# Side-chain replacements in an antibody Fv directed at a DUF4440 domain protein

The target is a bacterial DUF4440 domain-containing protein, with the sequence: MDHKTLLAAYKDALATHRWEAVAPLIHEDACFIFSEGTYFGKAEIEGAIRATFDLIQGERYVIKDLVWTYVHDDSAACTYGFEWSGLIEGQPASGTGRGTTVVVRVGDGWQIIQEHLGPSATRPSHDV

The starting antibody Fv is: VH: EVQLVESGGGLVQPGRSLRLSCTASGFTDDDYYASWVRQAPGKGLEWVAEIKSKSNEYHTEYAESVKGRFTISRDDSKSIVYLQMNSLRTEDTALYYCTREKYKWIPMYDFKLPEMYVWGKGTTVTVSS VL: DIQMTQSPSSVSASVGDRVTITCRASQSINNNLNWYQQKPGKAPKLLIYAASLLYSGVPSRFSGSGSGTDFTLTISSLQPEDFASYFCQQLFSVPYTFGGGTKVEME

The predicted pose of the binder on its target:
Amino acid sequence: MDHKTLLAAYKDALATHRWEAVAPLIHEDACFIFSEGTYFGKAEIEGAIRATFDLIQGERYVIKDLVWTYVHDDSAACTYGFEWSGLIEGQPASGTGRGTTVVVRVGDGWQIIQEHLGPSATRPSHDV
Amino acid sequence: EVQLVESGGGLVQPGRSLRLSCTASGFTDDDYYASWVRQAPGKGLEWVAEIKSKSNEYHTEYAESVKGRFTISRDDSKSIVYLQMNSLRTEDTALYYCTREKYKWIPMYDFKLPEMYVWGKGTTVTVSS
Amino acid sequence: DIQMTQSPSSVSASVGDRVTITCRASQSINNNLNWYQQKPGKAPKLLIYAASLLYSGVPSRFSGSGSGTDFTLTISSLQPEDFASYFCQQLFSVPYTFGGGTKVEME
């Protein structure tokens, strides 16, 4: 598995709603930054991902406009947009955002070491 | 159930100060955000200030119209949220509501689900000579 | 600041009518929009959060739609208790601005 396939594998693992599918893709010392909190280490990240799984049924997560901005032998970084959809308490919901993900080589595989997700940006008119 | 009661409103002259209090009953914990929203007579709603929970380090935000003059604060031991209003102006005349909001956060998607969203009945502030 | 433009400012309608109220944001707010109902002398009540999700206890005749800049609140069949003012609020970035309101009144 190379760095390019890791993010696709992560997306597919999230779709299973099984932490056991996600866990191998996350580095033990990873840090995930979301708008309302920073999650240090795999145990805190597990809590955050399980909370998402508990609240959204039939979740779909789509990565868009992926760009690998840095690639080296043992590390890589990318930026992307994302879209999600699903059911929350039986009601259709959806949203968008942006992400930055850093991945590192661990043995013969790759793992996510850092992720930062945030809202989609909208550029206002130029300052006057 | 959860109830919010505002107090501390009244008639004051421009340039004076007031402190509003928002007292809650029926809460089970202090993990909530609190806000002040005001409504001038015959006008729409204006968000004034927010204070986040202790787990969010009590971070505060203010509308530009009140920044530097108003201070939101909270005392969790008493279940009270305050709005200290200094240098009052006639345009601050309004009915002041407090709100308390508790959210479940969906961490990955910047998406919050209100578990609780409560408004008080308001307290009137009149700033007039 | 994000400006919220709400229209119409008032609607005359009868019981049973379909009522549509719109809000436009001056920039994208994704789905970060609430809708409130306010009756005279009362505090606002939350109807819709995240643009389209009904708050607990809100009747299914209320619905919300939209994302980005253009949002709609629909009352599918107006009931006597629905004559009130309605406000949108963006929650994308501080200050969390409100729309100017729409008064729904009996024809």

The site combines helical residues (Leu14, Ala48, Thr52, Leu55), strand residues (Phe34, Tyr61, Phe82, Trp84, Ile88, Leu117) and loop residues (Ser35, Glu36, Ile56, Glu59, Glu89), giving a largely hydrophobic surface with several acidic groups. CDR-H3 supplies most of the starting interface, while CDR-L2 meets target Gln91 and CDR-L3 meets target Pro119.

Antibody residues are marked VH or VL and numbered sequentially along each chain; unmarked residues belong to the target. All structures and changes in binding are computational predictions that have not been checked by experiment. Each mutant is compared with its parent, the best design at that point.

## VL Asn31Arg

Replacing VL Asn31 with arginine leaves predicted binding essentially unchanged, and the parent is kept. The CDR-L1 asparagine only grazes Ser94, whereas the longer arginine lies against Trp84 and forms a hydrogen bond to the Ser94 backbone. VL Leu53 also gains contact with Ile88. The cost of ordering a flexible, charged side chain may offset these additions.

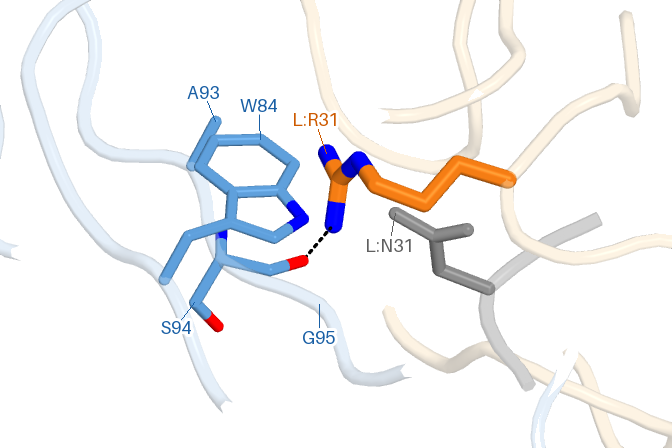
VL Asn31Arg near target Trp84, Ala93 and Ser94, with the old side chain in gray, the new one in orange and target residues in blue. These views use one predicted model apiece and draw its polar contacts as dashes; the text follows the consensus of the predictions, so the two can differ.

## VL Ser28Ala

The VL Ser28Ala mutant ranks level with the parent and is not retained. In CDR-L1, the serine's marginal contact with Thr122 gives way to alanine resting against Pro119. VL Leu53 reaches Ile88 and VL Phe92 reaches Ser35, but these gains appear to count for little.

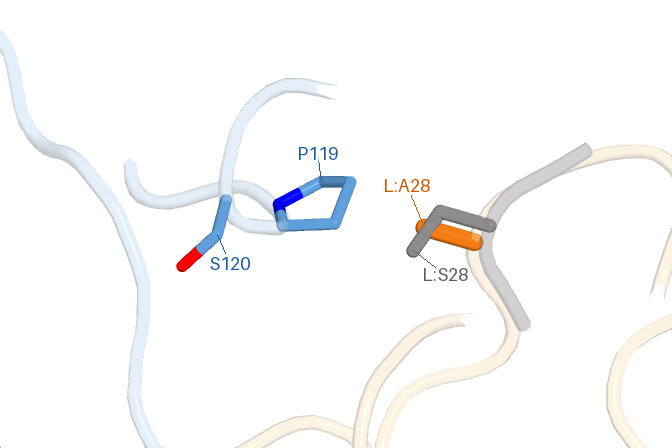
VL Ser28Ala beside target Pro119 and Ser120, with the old binder superimposed on the new pose.

## VH Lys104Pro

With VH Lys104Pro, predicted affinity decreases sharply, so the parent stands. The CDR-H3 lysine lies against Leu55, but the mutant cannot be placed reliably on the target, leaving no new contacts to interpret. Proline restricts backbone rotation and removes an amide hydrogen, which may disturb the shape of the loop.

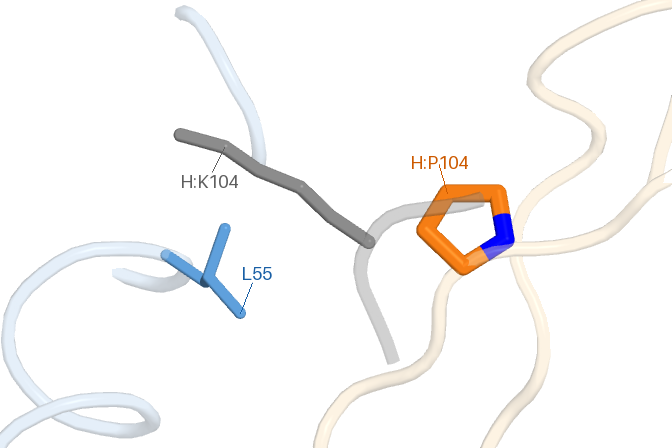
VH Lys104Pro shown with target Leu55.

## VH Ile106Tyr

Predicted binding is reduced by VH Ile106Tyr, which is set aside. The isoleucine sits among Thr52, Leu55, Ile56 and Ile88. Tyrosine keeps Leu55 and reaches Ala51 but gives up the others, and VH Leu113 also loses Ile88. The ring is probably too bulky for the space that isoleucine occupies.

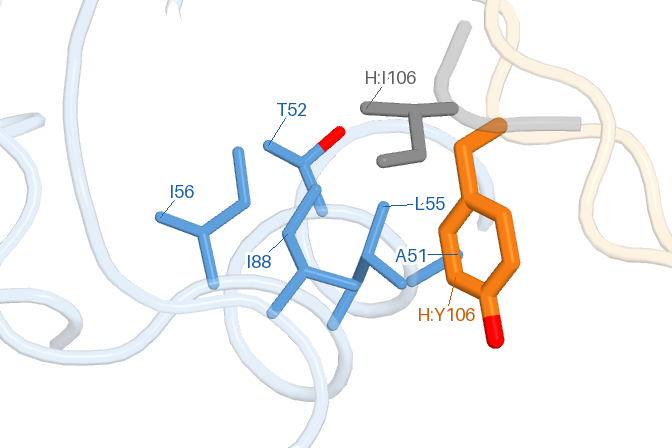
VH Ile106Tyr among target Ala51, Thr52, Leu55, Ile56 and Ile88.

## VH Asp110Gly

VH Asp110Gly increases predicted affinity, and this mutant becomes the parent. The CDR-H3 aspartate contacts Ser35 and hydrogen-bonds to it, whereas glycine scarcely reaches it. VH Pro107 also loses Phe34 and Tyr39, but VH Met108 gains a backbone hydrogen bond to Thr52. Glycine may let the loop settle more favorably, or it may spare the cost of stripping water from a carboxylate beside a hydrophobic surface. Either effect could outweigh the lost interactions.

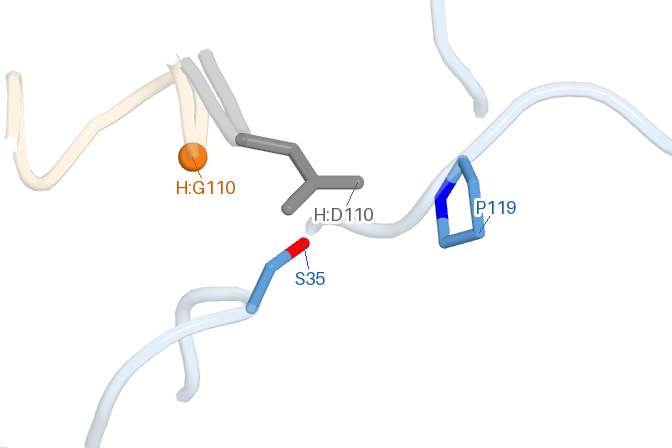
VH Asp110Gly next to target Ser35 and Pro119.

## VH Met108Val

The VH Met108Val mutant ranks lower than its new parent and is dropped. Methionine extends from CDR-H3 to Leu14, Phe34, Thr52, Tyr61 and Leu117. Valine keeps Phe34, Thr52 and the backbone hydrogen bond and adds Ile49, but loses Leu14, Tyr61 and Leu117. Its short, branched side chain seems to leave this hydrophobic pocket underfilled.

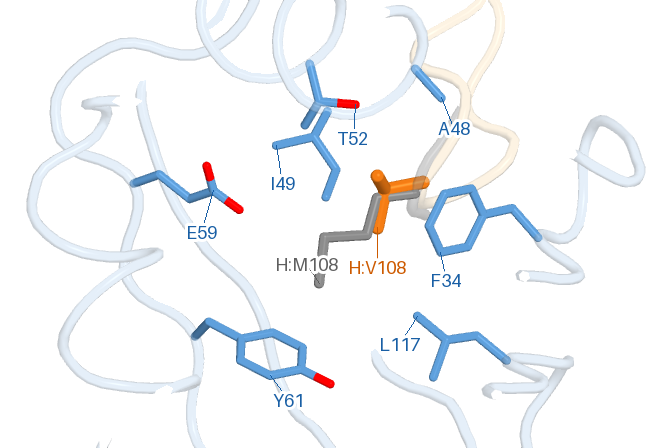
VH Met108Val with target residues including Phe34, Ile49, Thr52, Tyr61 and Leu117.

## VH Ile106Ala

Predicted binding is about the same after VH Ile106Ala, and the parent keeps isoleucine. Alanine loses Ile56 and Ile88 and only brushes Thr52 and Leu55. Meanwhile, VH Pro107 gains Thr52 and VL Tyr49 forms a hydrogen bond to Glu89, which may compensate. Set beside the tyrosine mutant, this suggests that the position accepts a small nonpolar group more readily than a large ring.

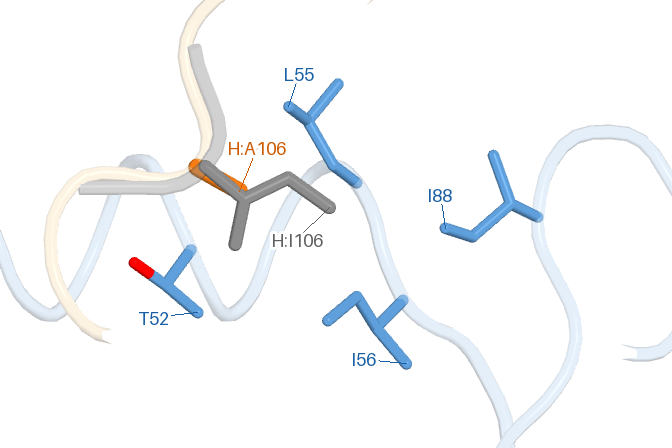
VH Ile106Ala facing target Thr52, Leu55, Ile56 and Ile88.

## VH Trp105Ile

VH Trp105Ile makes no appreciable difference to predicted affinity and is not adopted. Both side chains rest against the target's loop residue Glu36. The contact therefore appears not to depend on the size or aromatic character of the indole.

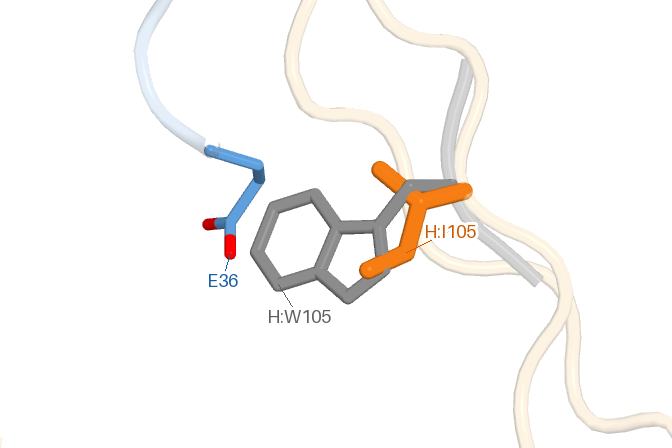
VH Trp105Ile alongside target Glu36.

## VH Met108Leu

The VH Met108Leu mutant ranks alongside the parent, so methionine stays. Leucine preserves the contacts with Leu14, Phe34, Thr52 and Leu117, as well as the backbone hydrogen bond. It loses Tyr61, while VH Pro107 regains Phe34. Since valine also loses Tyr61, reaching Leu14 and Leu117 is the more likely requirement at this position.

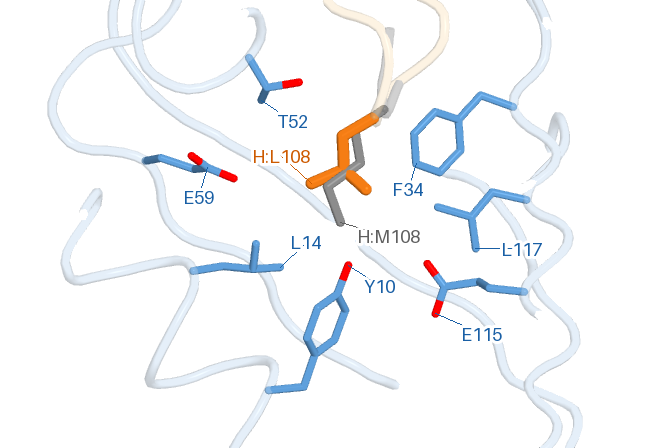
VH Met108Leu with target residues including Leu14, Phe34, Thr52 and Leu117.

## VH Ile106Asn

VH Ile106Asn greatly reduces predicted binding and is discarded. Asparagine hydrogen-bonds to Thr52 and stays against Leu55, but loses Ile56 and Ile88, and the antibody shifts on the target. New contacts from VH Pro107 to Tyr39, VL Tyr49 to Glu89 and VL Leu53 to Ile88 do not rescue it. Because alanine gives up the same hydrophobic partners without penalty, the likelier problem is a polar amide in nonpolar surroundings.

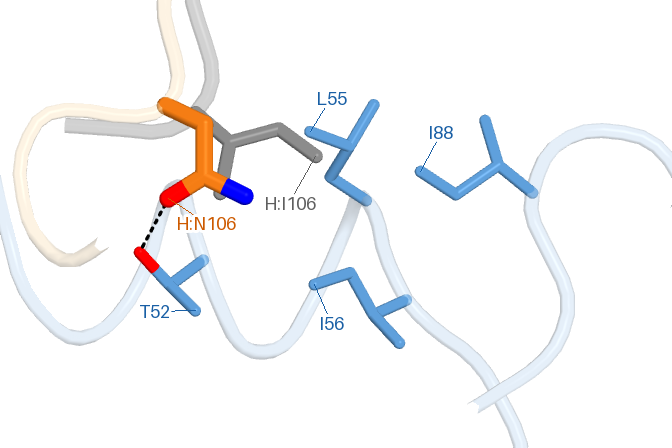
VH Ile106Asn amid target Thr52, Leu55, Ile56 and Ile88.

## VH Lys104Phe

Predicted affinity holds steady with VH Lys104Phe, and the parent is retained. Phenylalanine meets Leu55 more lightly than lysine does, and VH Ile106 loses Ile88. In exchange, VL Ser28 contacts Pro119, and hydrogen bonds form from VL Asn30 to Ser35 and from VL Tyr49 to Glu89. Lysine thus seems dispensable, which supports a backbone explanation for the proline result.

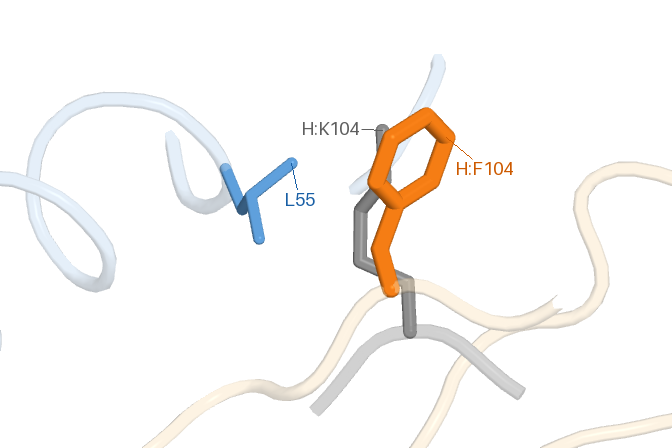
VH Lys104Phe near target Leu55.

## VH Leu113Ile

Predicted binding is improved by VH Leu113Ile, which joins VH Asp110Gly in the new parent. Both isomers contact Ile88 from CDR-H3, so the contacts do not explain the gain. Branching closer to the backbone may subtly alter the fit or steady the loop.

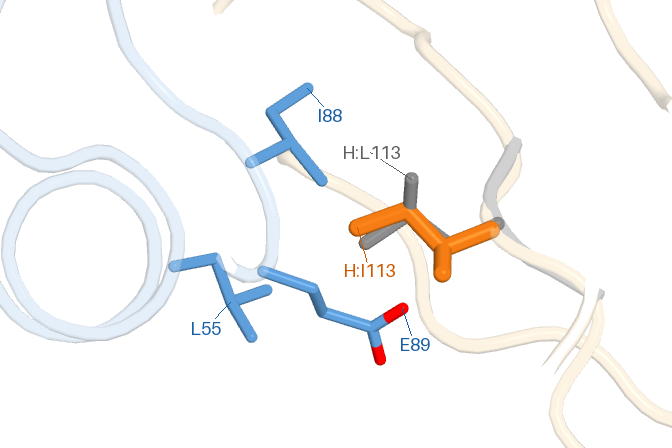
VH Leu113Ile with target Leu55, Ile88 and Glu89.

## VH Phe111Tyr

On replacing VH Phe111 with tyrosine, predicted affinity decreases, and phenylalanine is kept. Either ring lies against the strand residues Trp84 and Ile88. The added hydroxyl gains no hydrogen bond to the target, so it may be partly buried without compensation.

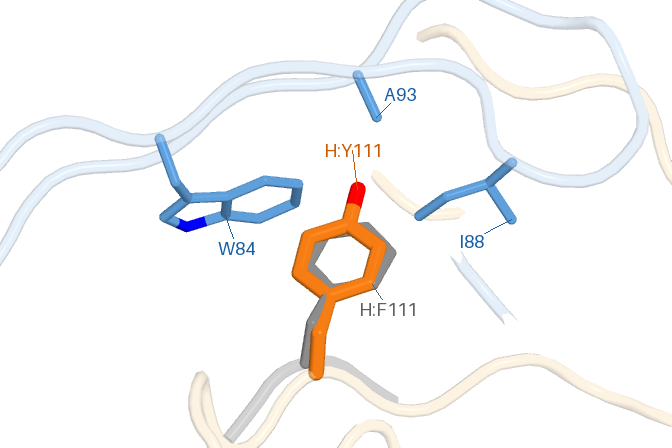
VH Phe111Tyr beside target Trp84, Ile88 and Ala93.

## VH Phe111Ile

VH Phe111Ile leaves predicted binding much as it is and is not carried forward. Isoleucine holds Trp84 but loses Ile88, and VL Leu53 loses Ala93. Elsewhere, VH Ile113 gains Leu55 and Glu89, and VH Pro107 gains Tyr39. Taken with the tyrosine result, this suggests that nonpolar character matters more here than an aromatic ring.

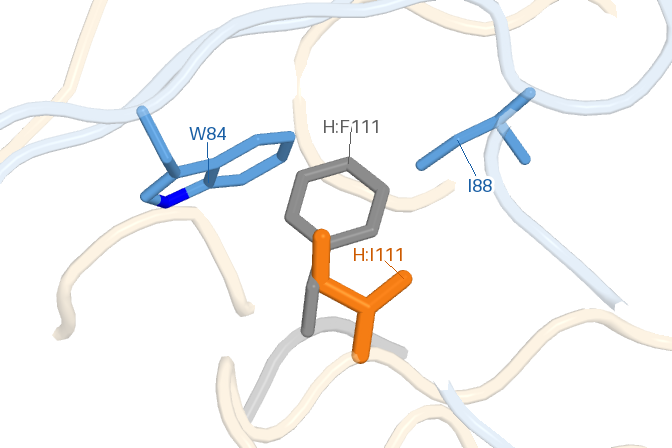
VH Phe111Ile shown with target Trp84 and Ile88.

## VH Tyr109Pro

The VH Tyr109Pro mutant ranks far lower and is rejected. Tyrosine contacts Thr52, Ile56, Glu59, Tyr61, Phe82 and Trp84, and forms a hydrogen bond to Glu59. Proline retains only Trp84, and new contacts from VH Pro107 to Phe34 and VL Phe92 to Thr122 do not make up the difference. The vacated pocket, the lost hydrogen bond and the backbone restraint may all contribute, and this mutant cannot separate them.

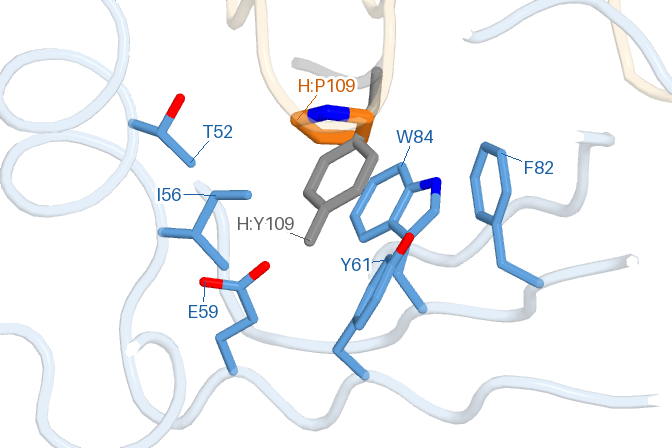
VH Tyr109Pro among target Thr52, Ile56, Glu59, Tyr61, Phe82 and Trp84.

## VH Asp110Gly with VH Leu113Ile

The best design overall carries VH Asp110Gly and VH Leu113Ile: VH: EVQLVESGGGLVQPGRSLRLSCTASGFTDDDYYASWVRQAPGKGLEWVAEIKSKSNEYHTEYAESVKGRFTISRDDSKSIVYLQMNSLRTEDTALYYCTREKYKWIPMYGFKIPEMYVWGKGTTVTVSS VL: DIQMTQSPSSVSASVGDRVTITCRASQSINNNLNWYQQKPGKAPKLLIYAASLLYSGVPSRFSGSGSGTDFTLTISSLQPEDFASYFCQQLFSVPYTFGGGTKVEME

It ranks far higher than the starting Fv, and its interface is modelled with confidence. In this model VH Lys104 also forms a salt bridge with Glu89.

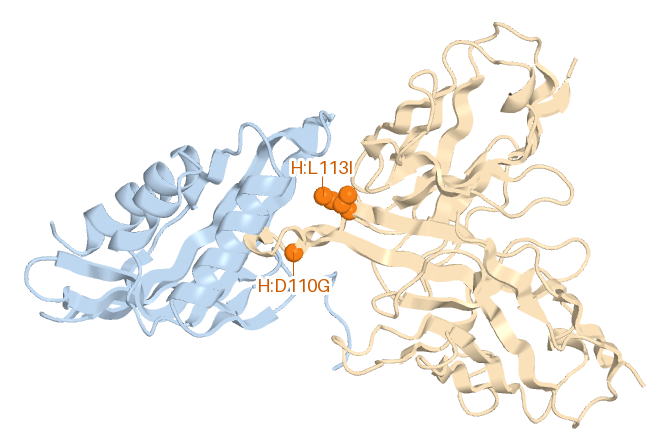
The whole final complex, with the target in pale blue, the antibody in pale orange and the replacements VH Asp110Gly and VH Leu113Ile as orange spheres.

The predictions favor an interface carried by CDR-H3. At its center are a long hydrophobic side chain at VH 108, methionine or leucine, that reaches Leu14 and Leu117, and a tyrosine at VH 109 that meets the target's aromatic residues and bonds to Glu59. Around them, the preference is for isoleucine or alanine at VH 106, glycine over aspartate at VH 110, phenylalanine or isoleucine at VH 111, and isoleucine over leucine at VH 113. VL Leu53 and the VL Leu54 backbone provide supporting contacts at Gln91.

VH 104 and VH 105 each tolerate a quite different side chain, and the extra CDR-L1 contacts bring no predicted benefit. The predictions argue against proline at VH 104 or VH 109, a bulky ring or polar amide at VH 106, a side chain as short as valine at VH 108, and a ring hydroxyl at VH 111.